Interviewer: This site mixes lysines and arginines, which are costly to pull out of water, with hydrophobic side chains that favor burial. How does an antibody accommodate both? The target is a bacterial DUF4357 domain-containing protein, and the binder is an Fv.

Target: MRNGQGIYANYKGRTYQAAVYSTGIIRLRGKKYLTPTAAAMSIVDSRTRNGWTFWMYKDGKGNLVPLKKLRK

Starting design: VH: EVQLQQPGPVLVKPGASVRMSCKASGYTFTRYNMNWVKQSHGKSLEWIGIIQPRFGYTKYNQKFKGKATLTVDTSSSTAYMELNSLTSEDSAVYYCTREEYSADSRGSLGYWGQGTSVTVSS VL: DVVLTQTPLSLPVNIGDQASISCKSTKSLLQYDGKIFLDWYLQKPGQSPQLLIYLVSKRASGVPDRFSGSGSGTDFTLKISRVEAEDLGVYYCFQDDDPQTFGSGTKLEIK

The predicted pose of the binder on its target:
Amino acid sequence: MRNGQGIYANYKGRTYQAAVYSTGIIRLRGKKYLTPTAAAMSIVDSRTRNGWTFWMYKDGKGNLVPLKKLRK
Amino acid sequence: EVQLQQPGPVLVKPGASVRMSCKASGYTFTRYNMNWVKQSHGKSLEWIGIIQPRFGYTKYNQKFKGKATLTVDTSSSTAYMELNSLTSEDSAVYYCTREEYSADSRGSLGYWGQGTSVTVSS
Amino acid sequence: DVVLTQTPLSLPVNIGDQASISCKSTKSLLQYDGKIFLDWYLQKPGQSPQLLIYLVSKRASGVPDRFSGSGSGTDFTLKISRVEAEDLGVYYCFQDDDPQTFGSGTKLEIK
Repeated sequence: MRNGQGIYANYKGRTYQAAVYSTGIIRLRGKKYLTPTAAAMSIVDSRTRNGWTFWMYKDGKGNLVPLKKLRK
Repeated sequence: EVQLQQPGPVLVKPGASVRMSCKASGYTFTRYNMNWVKQSHGKSLEWIGIIQPRFGYTKYNQKFKGKATLTVDTSSSTAYMELNSLTSEDSAVYYCTREEYSADSRGSLGYWGQGTSVTVSS
Repeated sequence: DVVLTQTPLSLPVNIGDQASISCKSTKSLLQYDGKIFLDWYLQKPGQSPQLLIYLVSKRASGVPDRFSGSGSGTDFTLKISRVEAEDLGVYYCFQDDDPQTFGSGTKLEIK
């Protein structure tokens, strides 16, 4: 993923957009989160949420796919 | 009023460890990341790492991995940095600094403690 | 690591002079989203650093309008239109990418 590339999530009828940076840092609503899960948990009201499945990116065809697809 | 209080100067022996505090007040401690910065004699500034107090997640400058350990105690609104295996190269002023969040600021280092001077001498 | 090189290292001025400080990056700081996370900090004698400018050109709260930032990609400039005594100290540029790094520093001092 490119530095500053957009990632997206839908939660309770709202779409959230964040940016992902080279260290895995997520910028969401002006704040930095150190992991996708930390960013997800700032939105959801549960104690756990897997950010690697919560956040989506647009692939080369424009389809939204989970961030976990980028993990090797 | 946002305040970050750090202890005064410390003198330590080579090979020892030191743990310094950064006591936060005037804001909700768990809502903002805390960064640590080293200032060596001669004005060099180096970013050490960042901790997210709500979850305890950390990221470190690779130069400081294994040297510095960042922790928090949320019940006392205090961040800590421990430096191990001290050498004369660790003699510096160490700042804690909180990220600023506003419509105009995007994670810049808006609030700084006064710094803790660490002197490593035999 | 991104290296930020500042020039000059020392900048002697008279009160009322214009001052200009350069910060050059070894790598473009332009992000995919079009943002450039380049800050300027001032450390006055005996004090902690304080934020002056963020996102290249935006003044932090309470910073006088005699301070201005500009630049692109790799080349950035901080200008002070009329230096006052309270502006003396060391200026650092700072970039917020992996790892975060500070510039080499520029000391603004009276002739």

Designer: The structures and binding effects here are all computed, so take them as plausible estimates rather than measurements. Numbering is sequential along each chain, not by an antibody scheme. Each mutant is made from, and compared with, the working design, the best so far. Initially that is the starting Fv, whose placement on the target is uncertain.

Interviewer: What does VL D33E do in CDR-L1?

Designer: Predicted stability is about the same, so it is not kept. The acid gains a methylene, but neither version settles into a reliable binding mode.

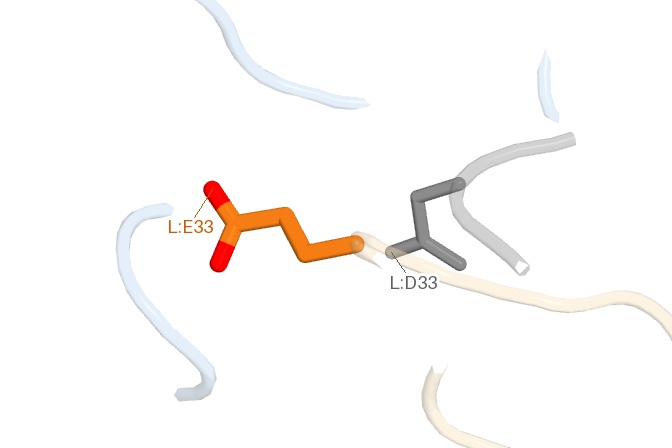
VL D33E, with the old binder laid onto the new pose, the old side chain gray and the new orange; target residues, blue elsewhere, are too distant to draw. The close-ups each come from a single predicted structure, whose polar contacts are dashed; the text goes by what most predictions agree on, which may be fewer bonds.

Interviewer: And VH Y101W/R106I in CDR-H3?

Designer: The pair is predicted to destabilize the complex. It enlarges a ring and trades a charge for a hydrophobic branch, but no dependable contacts show which matters.

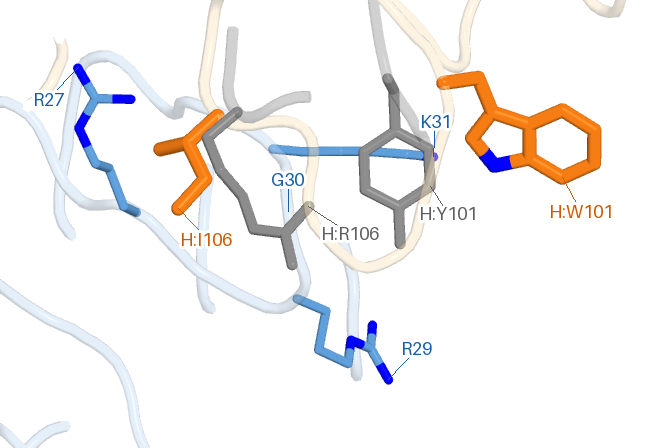
VH Y101W/R106I with target R27, R29, G30 and K31.

Interviewer: What about VH Q52F in CDR-H2?

Designer: It is predicted to destabilize the complex. A phenyl ring may be too bulky or nonpolar to replace this amide, though the binding geometry remains unresolved.

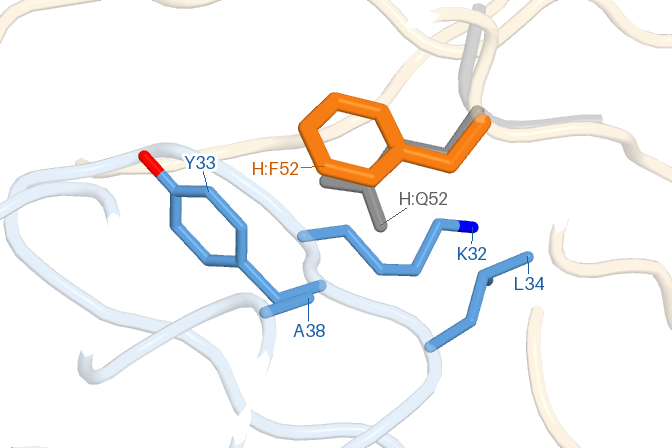
VH Q52F with target K32, Y33, L34 and A38.

Interviewer: How does VH R54Q/Y101F fare?

Designer: Destabilization is predicted. CDR-H2 loses a positive charge and CDR-H3 a hydroxyl, and their effects cannot be separated.

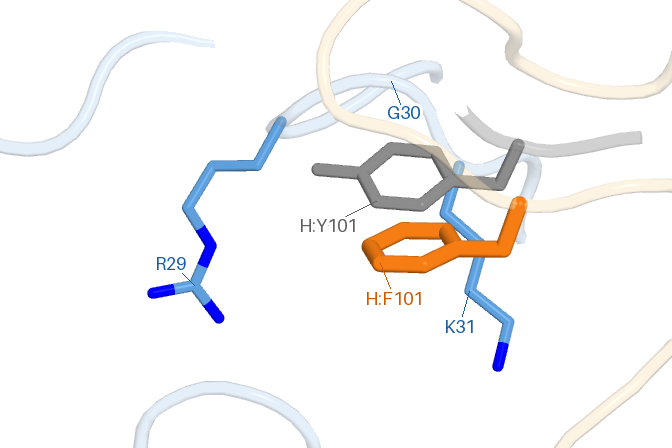
VH Y101F with target R29, G30 and K31.

Interviewer: What happens with VH G107H?

Designer: It is predicted to leave stability roughly unchanged. This CDR-H3 histidine does find a definite position, hydrogen bonding to target R27 and resting against R27 and K32. Those contacts bring no clear advantage, so glycine stays.

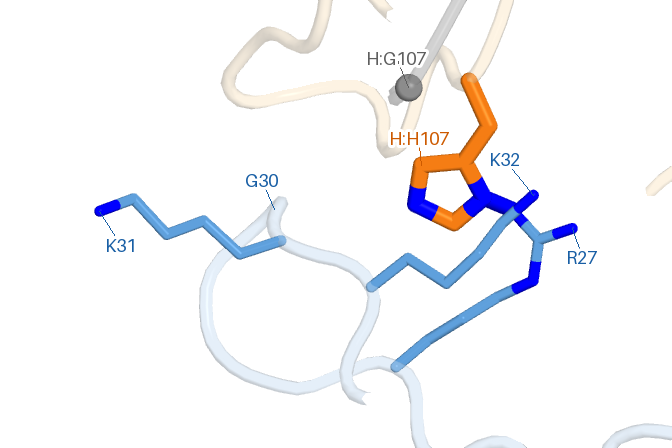
VH G107H with target R27, G30, K31 and K32.

Interviewer: And VH R31S/Y101L?

Designer: Together they are expected to destabilize the complex. A charge leaves CDR-H1 and an aromatic ring leaves CDR-H3, with no trustworthy structure to assign blame.

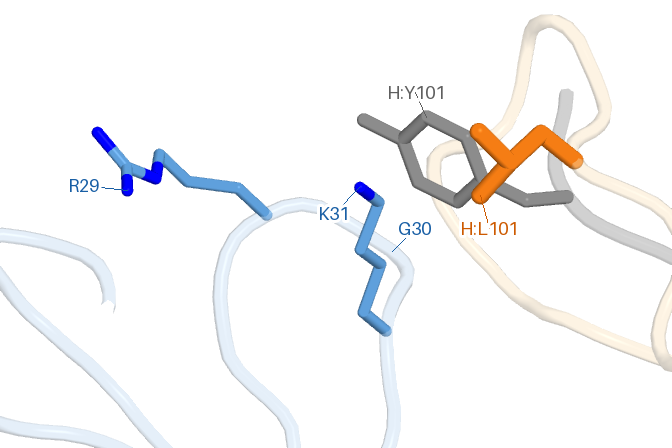
VH Y101L with target R29, G30 and K31.

Interviewer: What does VH R106I do alone?

Designer: It is predicted to destabilize the complex, even without the earlier tryptophan. Either arginine is useful here or isoleucine is unsuitable, and this mutant cannot tell us which.

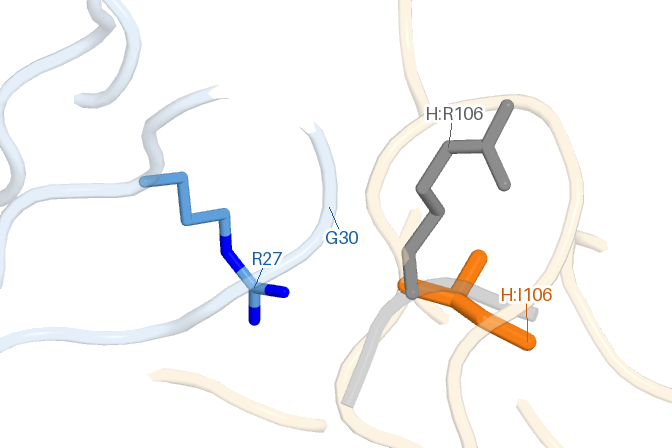
VH R106I with target R27 and G30.

Interviewer: How about VH N33E in CDR-H1?

Designer: The prediction is a destabilized complex. The contacts are uncertain, but adding an acid is evidently no automatic gain against a basic target.

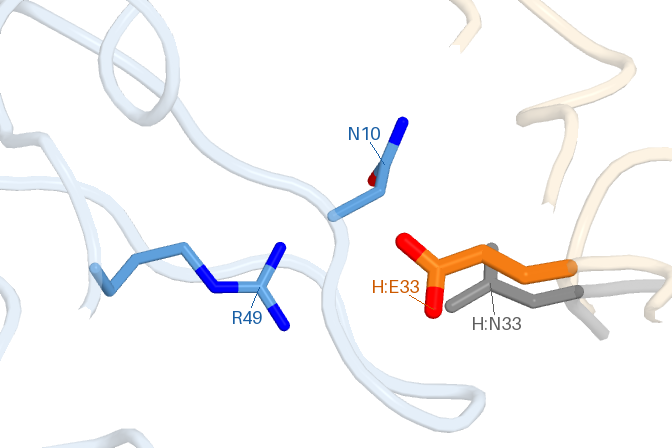
VH N33E, with the old binder laid onto the new pose, and target N10 and R49.

Interviewer: And VH R31E with VL F37E?

Designer: This combination is predicted to destabilize the complex. It reverses a charge in CDR-H1 and swaps a CDR-L1 ring for a carboxylate. Either could be responsible.

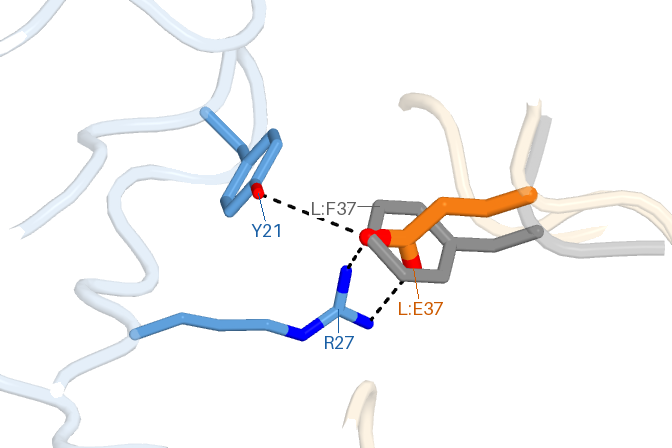
VL F37E with target Y21 and R27.

Interviewer: What comes of VH Y101L/G107D?

Designer: Predicted destabilization, so the starting Fv remains the working design. CDR-H3 loses both a ring and a flexible glycine, and its placement is too uncertain to explain the result.

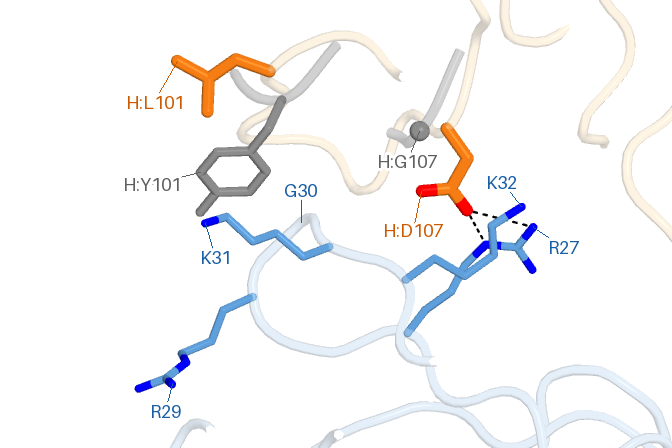
VH Y101L/G107D with target R27, R29, G30, K31 and K32.

Interviewer: What about VH R106Q?

Designer: This replacement is predicted to stabilize the complex, and it enters the working design. The residue now has a defined position against target G30, with its backbone hydrogen bonded to target R27. Removing a positive charge may ease repulsion from R27. Since isoleucine also removes it and fares worse, glutamine's polarity or less hindered shape probably matters too.

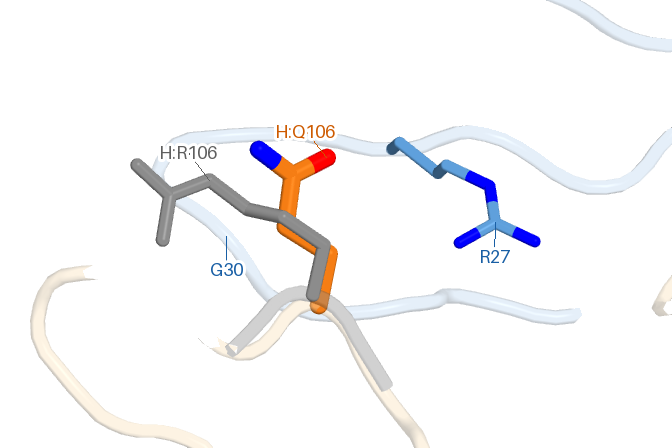
VH R106Q with target R27 and G30.

Interviewer: And VL Q31G in CDR-L1?

Designer: Stabilization is predicted, and glycine is carried forward. Glutamine lies against target N3 and Y21, whereas glycine only grazes N3. The salt bridge from VH E99 to target K32 also disappears, so the contacts do not explain the gain. Perhaps glycine lets the loop adopt a less strained shape.

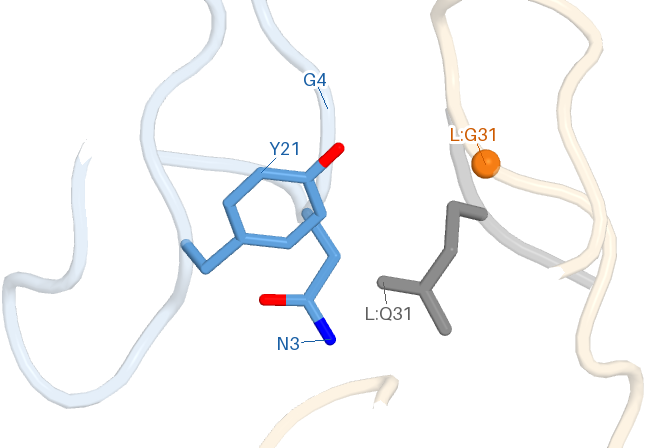
VL Q31G with target N3, G4 and Y21.

Interviewer: How does VH Q52D fare?

Designer: It is predicted to stabilize the complex and is kept. Both side chains sit against target L34. Given the result with phenylalanine, a short polar residue may fit best, and a negative charge could suit the basic surroundings, although aspartate shows no salt bridge.

CDR-L1 also rearranges its contacts. The VL S28 backbone hydrogen bonds to target N3, while VL L30 meets target R2 and pairs backbones with N3. In exchange, VL Y32 leaves target R2, and VL D33 loses its contact with target G4 and hydrogen bond to target Y21.

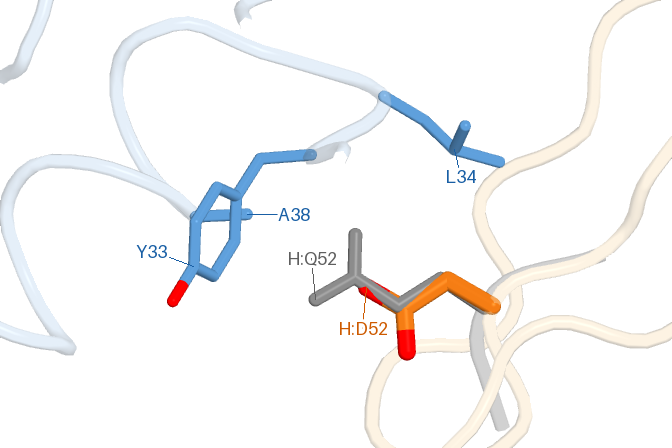
VH Q52D with target Y33, L34 and A38.

Interviewer: What does VL Y32D do in CDR-L1?

Designer: Little changes in predicted stability, so tyrosine stays. It lies along target Q5 and G6 and hydrogen bonds to Y8. Aspartate instead contacts target R2 and G4, forming a salt bridge with R2. Both keep a backbone hydrogen bond with the backbone of target N3.

Elsewhere, VL D33 meets target G4 and pairs backbones with it, and VH K59 bonds to the backbone of target L34, but the new VL S28 and L30 contacts vanish. The gains and losses seem to cancel.

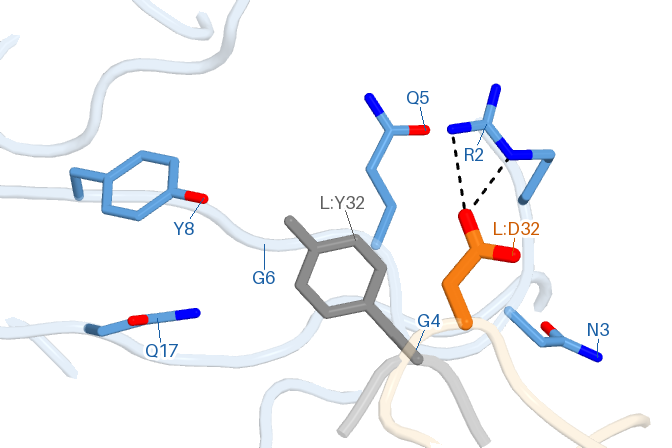
VL Y32D with target R2, N3, G4, Q5, G6 and Y8.

Interviewer: And VL S28L, in the same loop?

Designer: It is predicted to be about neutral and is not kept. Serine's backbone hydrogen bond to target N3 gives way to a glancing contact with R2, and VL D98 loses touch with target I25. Leucine apparently finds little surface to bury.

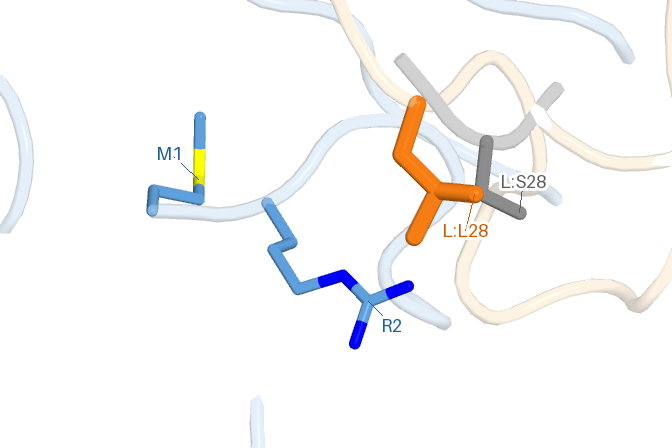
VL S28L with target M1 and R2.

Interviewer: What about VL D97V/P99H in CDR-L3?

Designer: The pair is predicted to stabilize the complex, and both join the working design. Valine stays against target N3, hydrogen bonding through its backbone where aspartate uses its side chain. Proline has no consistent target partner, whereas histidine rests on target T23 and its backbone bonds to S22.

In CDR-L1, VL Y32 gains contact with target R2 and G4, and VL D33 pairs backbones with G4, while VL S28 and L30 lose their links to the target's N-terminal stretch. Replacing proline frees a backbone NH and may relax CDR-L3, but neither replacement can be credited alone.

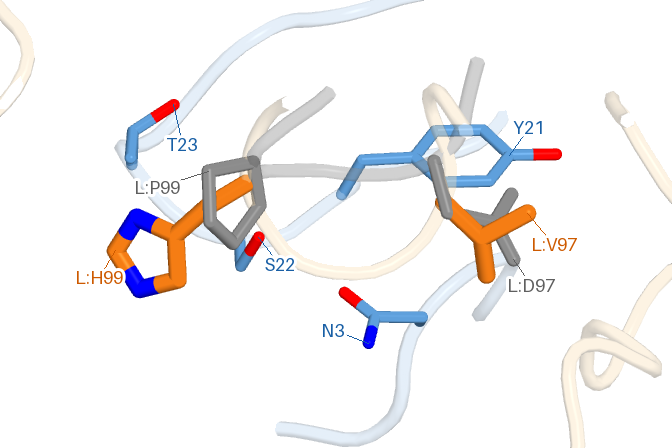
VL D97V/P99H with target N3, Y21, S22 and T23.

Interviewer: What happens with VH Y101N?

Designer: Computed stability hardly moves, and tyrosine is retained. Its ring covers target G30 and K31, and it hydrogen bonds to the K32 backbone. Asparagine keeps only the K31 contact, but the VH R31 backbone gains a hydrogen bond to target K31, which may compensate. A ring therefore seems dispensable here, at least in this background.

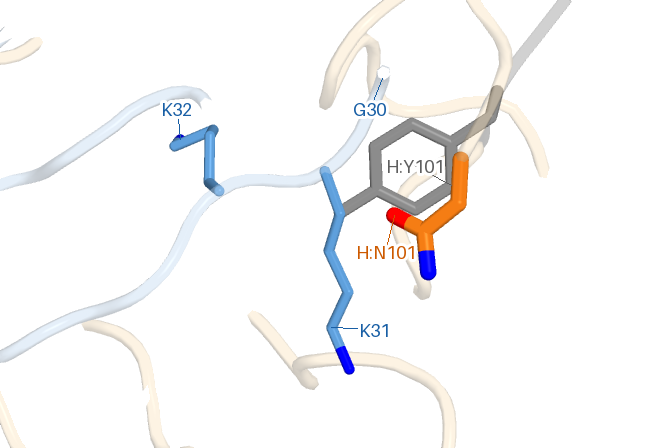
VH Y101N with target G30, K31 and K32.

Interviewer: And VL Y32D on the present working design?

Designer: Again, no appreciable change in stability is predicted, and it is not adopted. Both residues contact target R2 and G4 and pair backbones with N3. Aspartate gives up target Q5 and adds a salt bridge to R2. Meanwhile, VL V97 reaches target Y21, and the VH R31 backbone bonds to target K31. The salt bridge may only just repay the lost ring and the cost of shedding water.

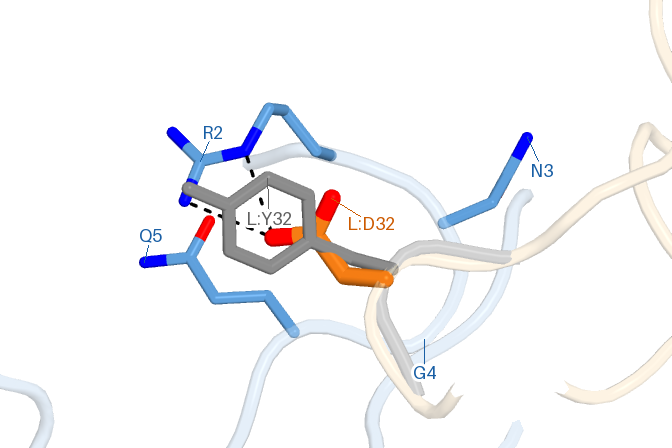
VL Y32D with target R2, N3, G4 and Q5.

Interviewer: Which design comes out best overall?

Designer: The one carrying VH Q52D/R106Q and VL Q31G/D97V/P99H. It is predicted to form a far more stable complex than the starting Fv, with a confidently modelled interface.

Final design: VH: EVQLQQPGPVLVKPGASVRMSCKASGYTFTRYNMNWVKQSHGKSLEWIGIIDPRFGYTKYNQKFKGKATLTVDTSSSTAYMELNSLTSEDSAVYYCTREEYSADSQGSLGYWGQGTSVTVSS VL: DVVLTQTPLSLPVNIGDQASISCKSTKSLLGYDGKIFLDWYLQKPGQSPQLLIYLVSKRASGVPDRFSGSGSGTDFTLKISRVEAEDLGVYYCFQDVDHQTFGSGTKLEIK

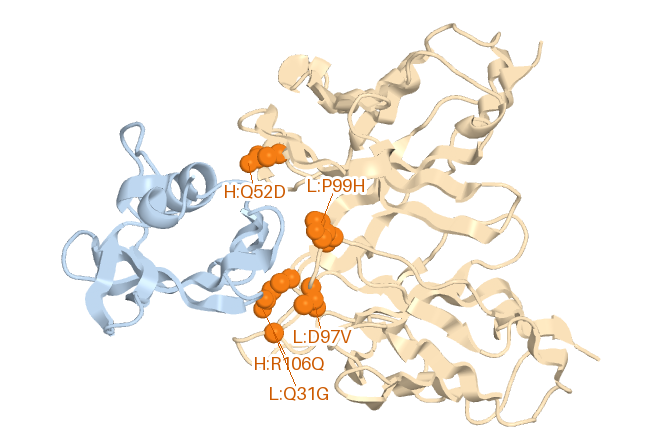
The whole final complex, with the target pale blue, the binder pale orange and side chains that differ from the start as orange spheres.

Interviewer: So what does this target want from a binder?

Designer: The predictions favor hydrophobic and aromatic cover from CDR-H2. VH I50, D52, Y57 and K59 surround target L34, while VH F55 covers target A38 and M41. Within that group, position 52 prefers short, acidic aspartate.

The basic patch takes a well-placed acid and polar partners. VL D96 forms salt bridges with target R27 and K32, VH N33 and Y101 bond to the K32 backbone, and VL F37 lies against target Y21 and R27. Nearby, VH 106 does best as neutral, polar glutamine.

Along target N3, G4 and S22, backbone hydrogen bonds from VL Y32, D33, V97 and H99 carry much of the interface. These loops are favored with glycine at VL 31 and with valine and histidine together at VL 97 and 99.

The predictions argue against phenylalanine at VH 52, isoleucine or arginine at VH 106, and glutamate at VH 33. Nor do they reward acids indiscriminately: even a new salt bridge from VL 32 leaves predicted stability about where it is.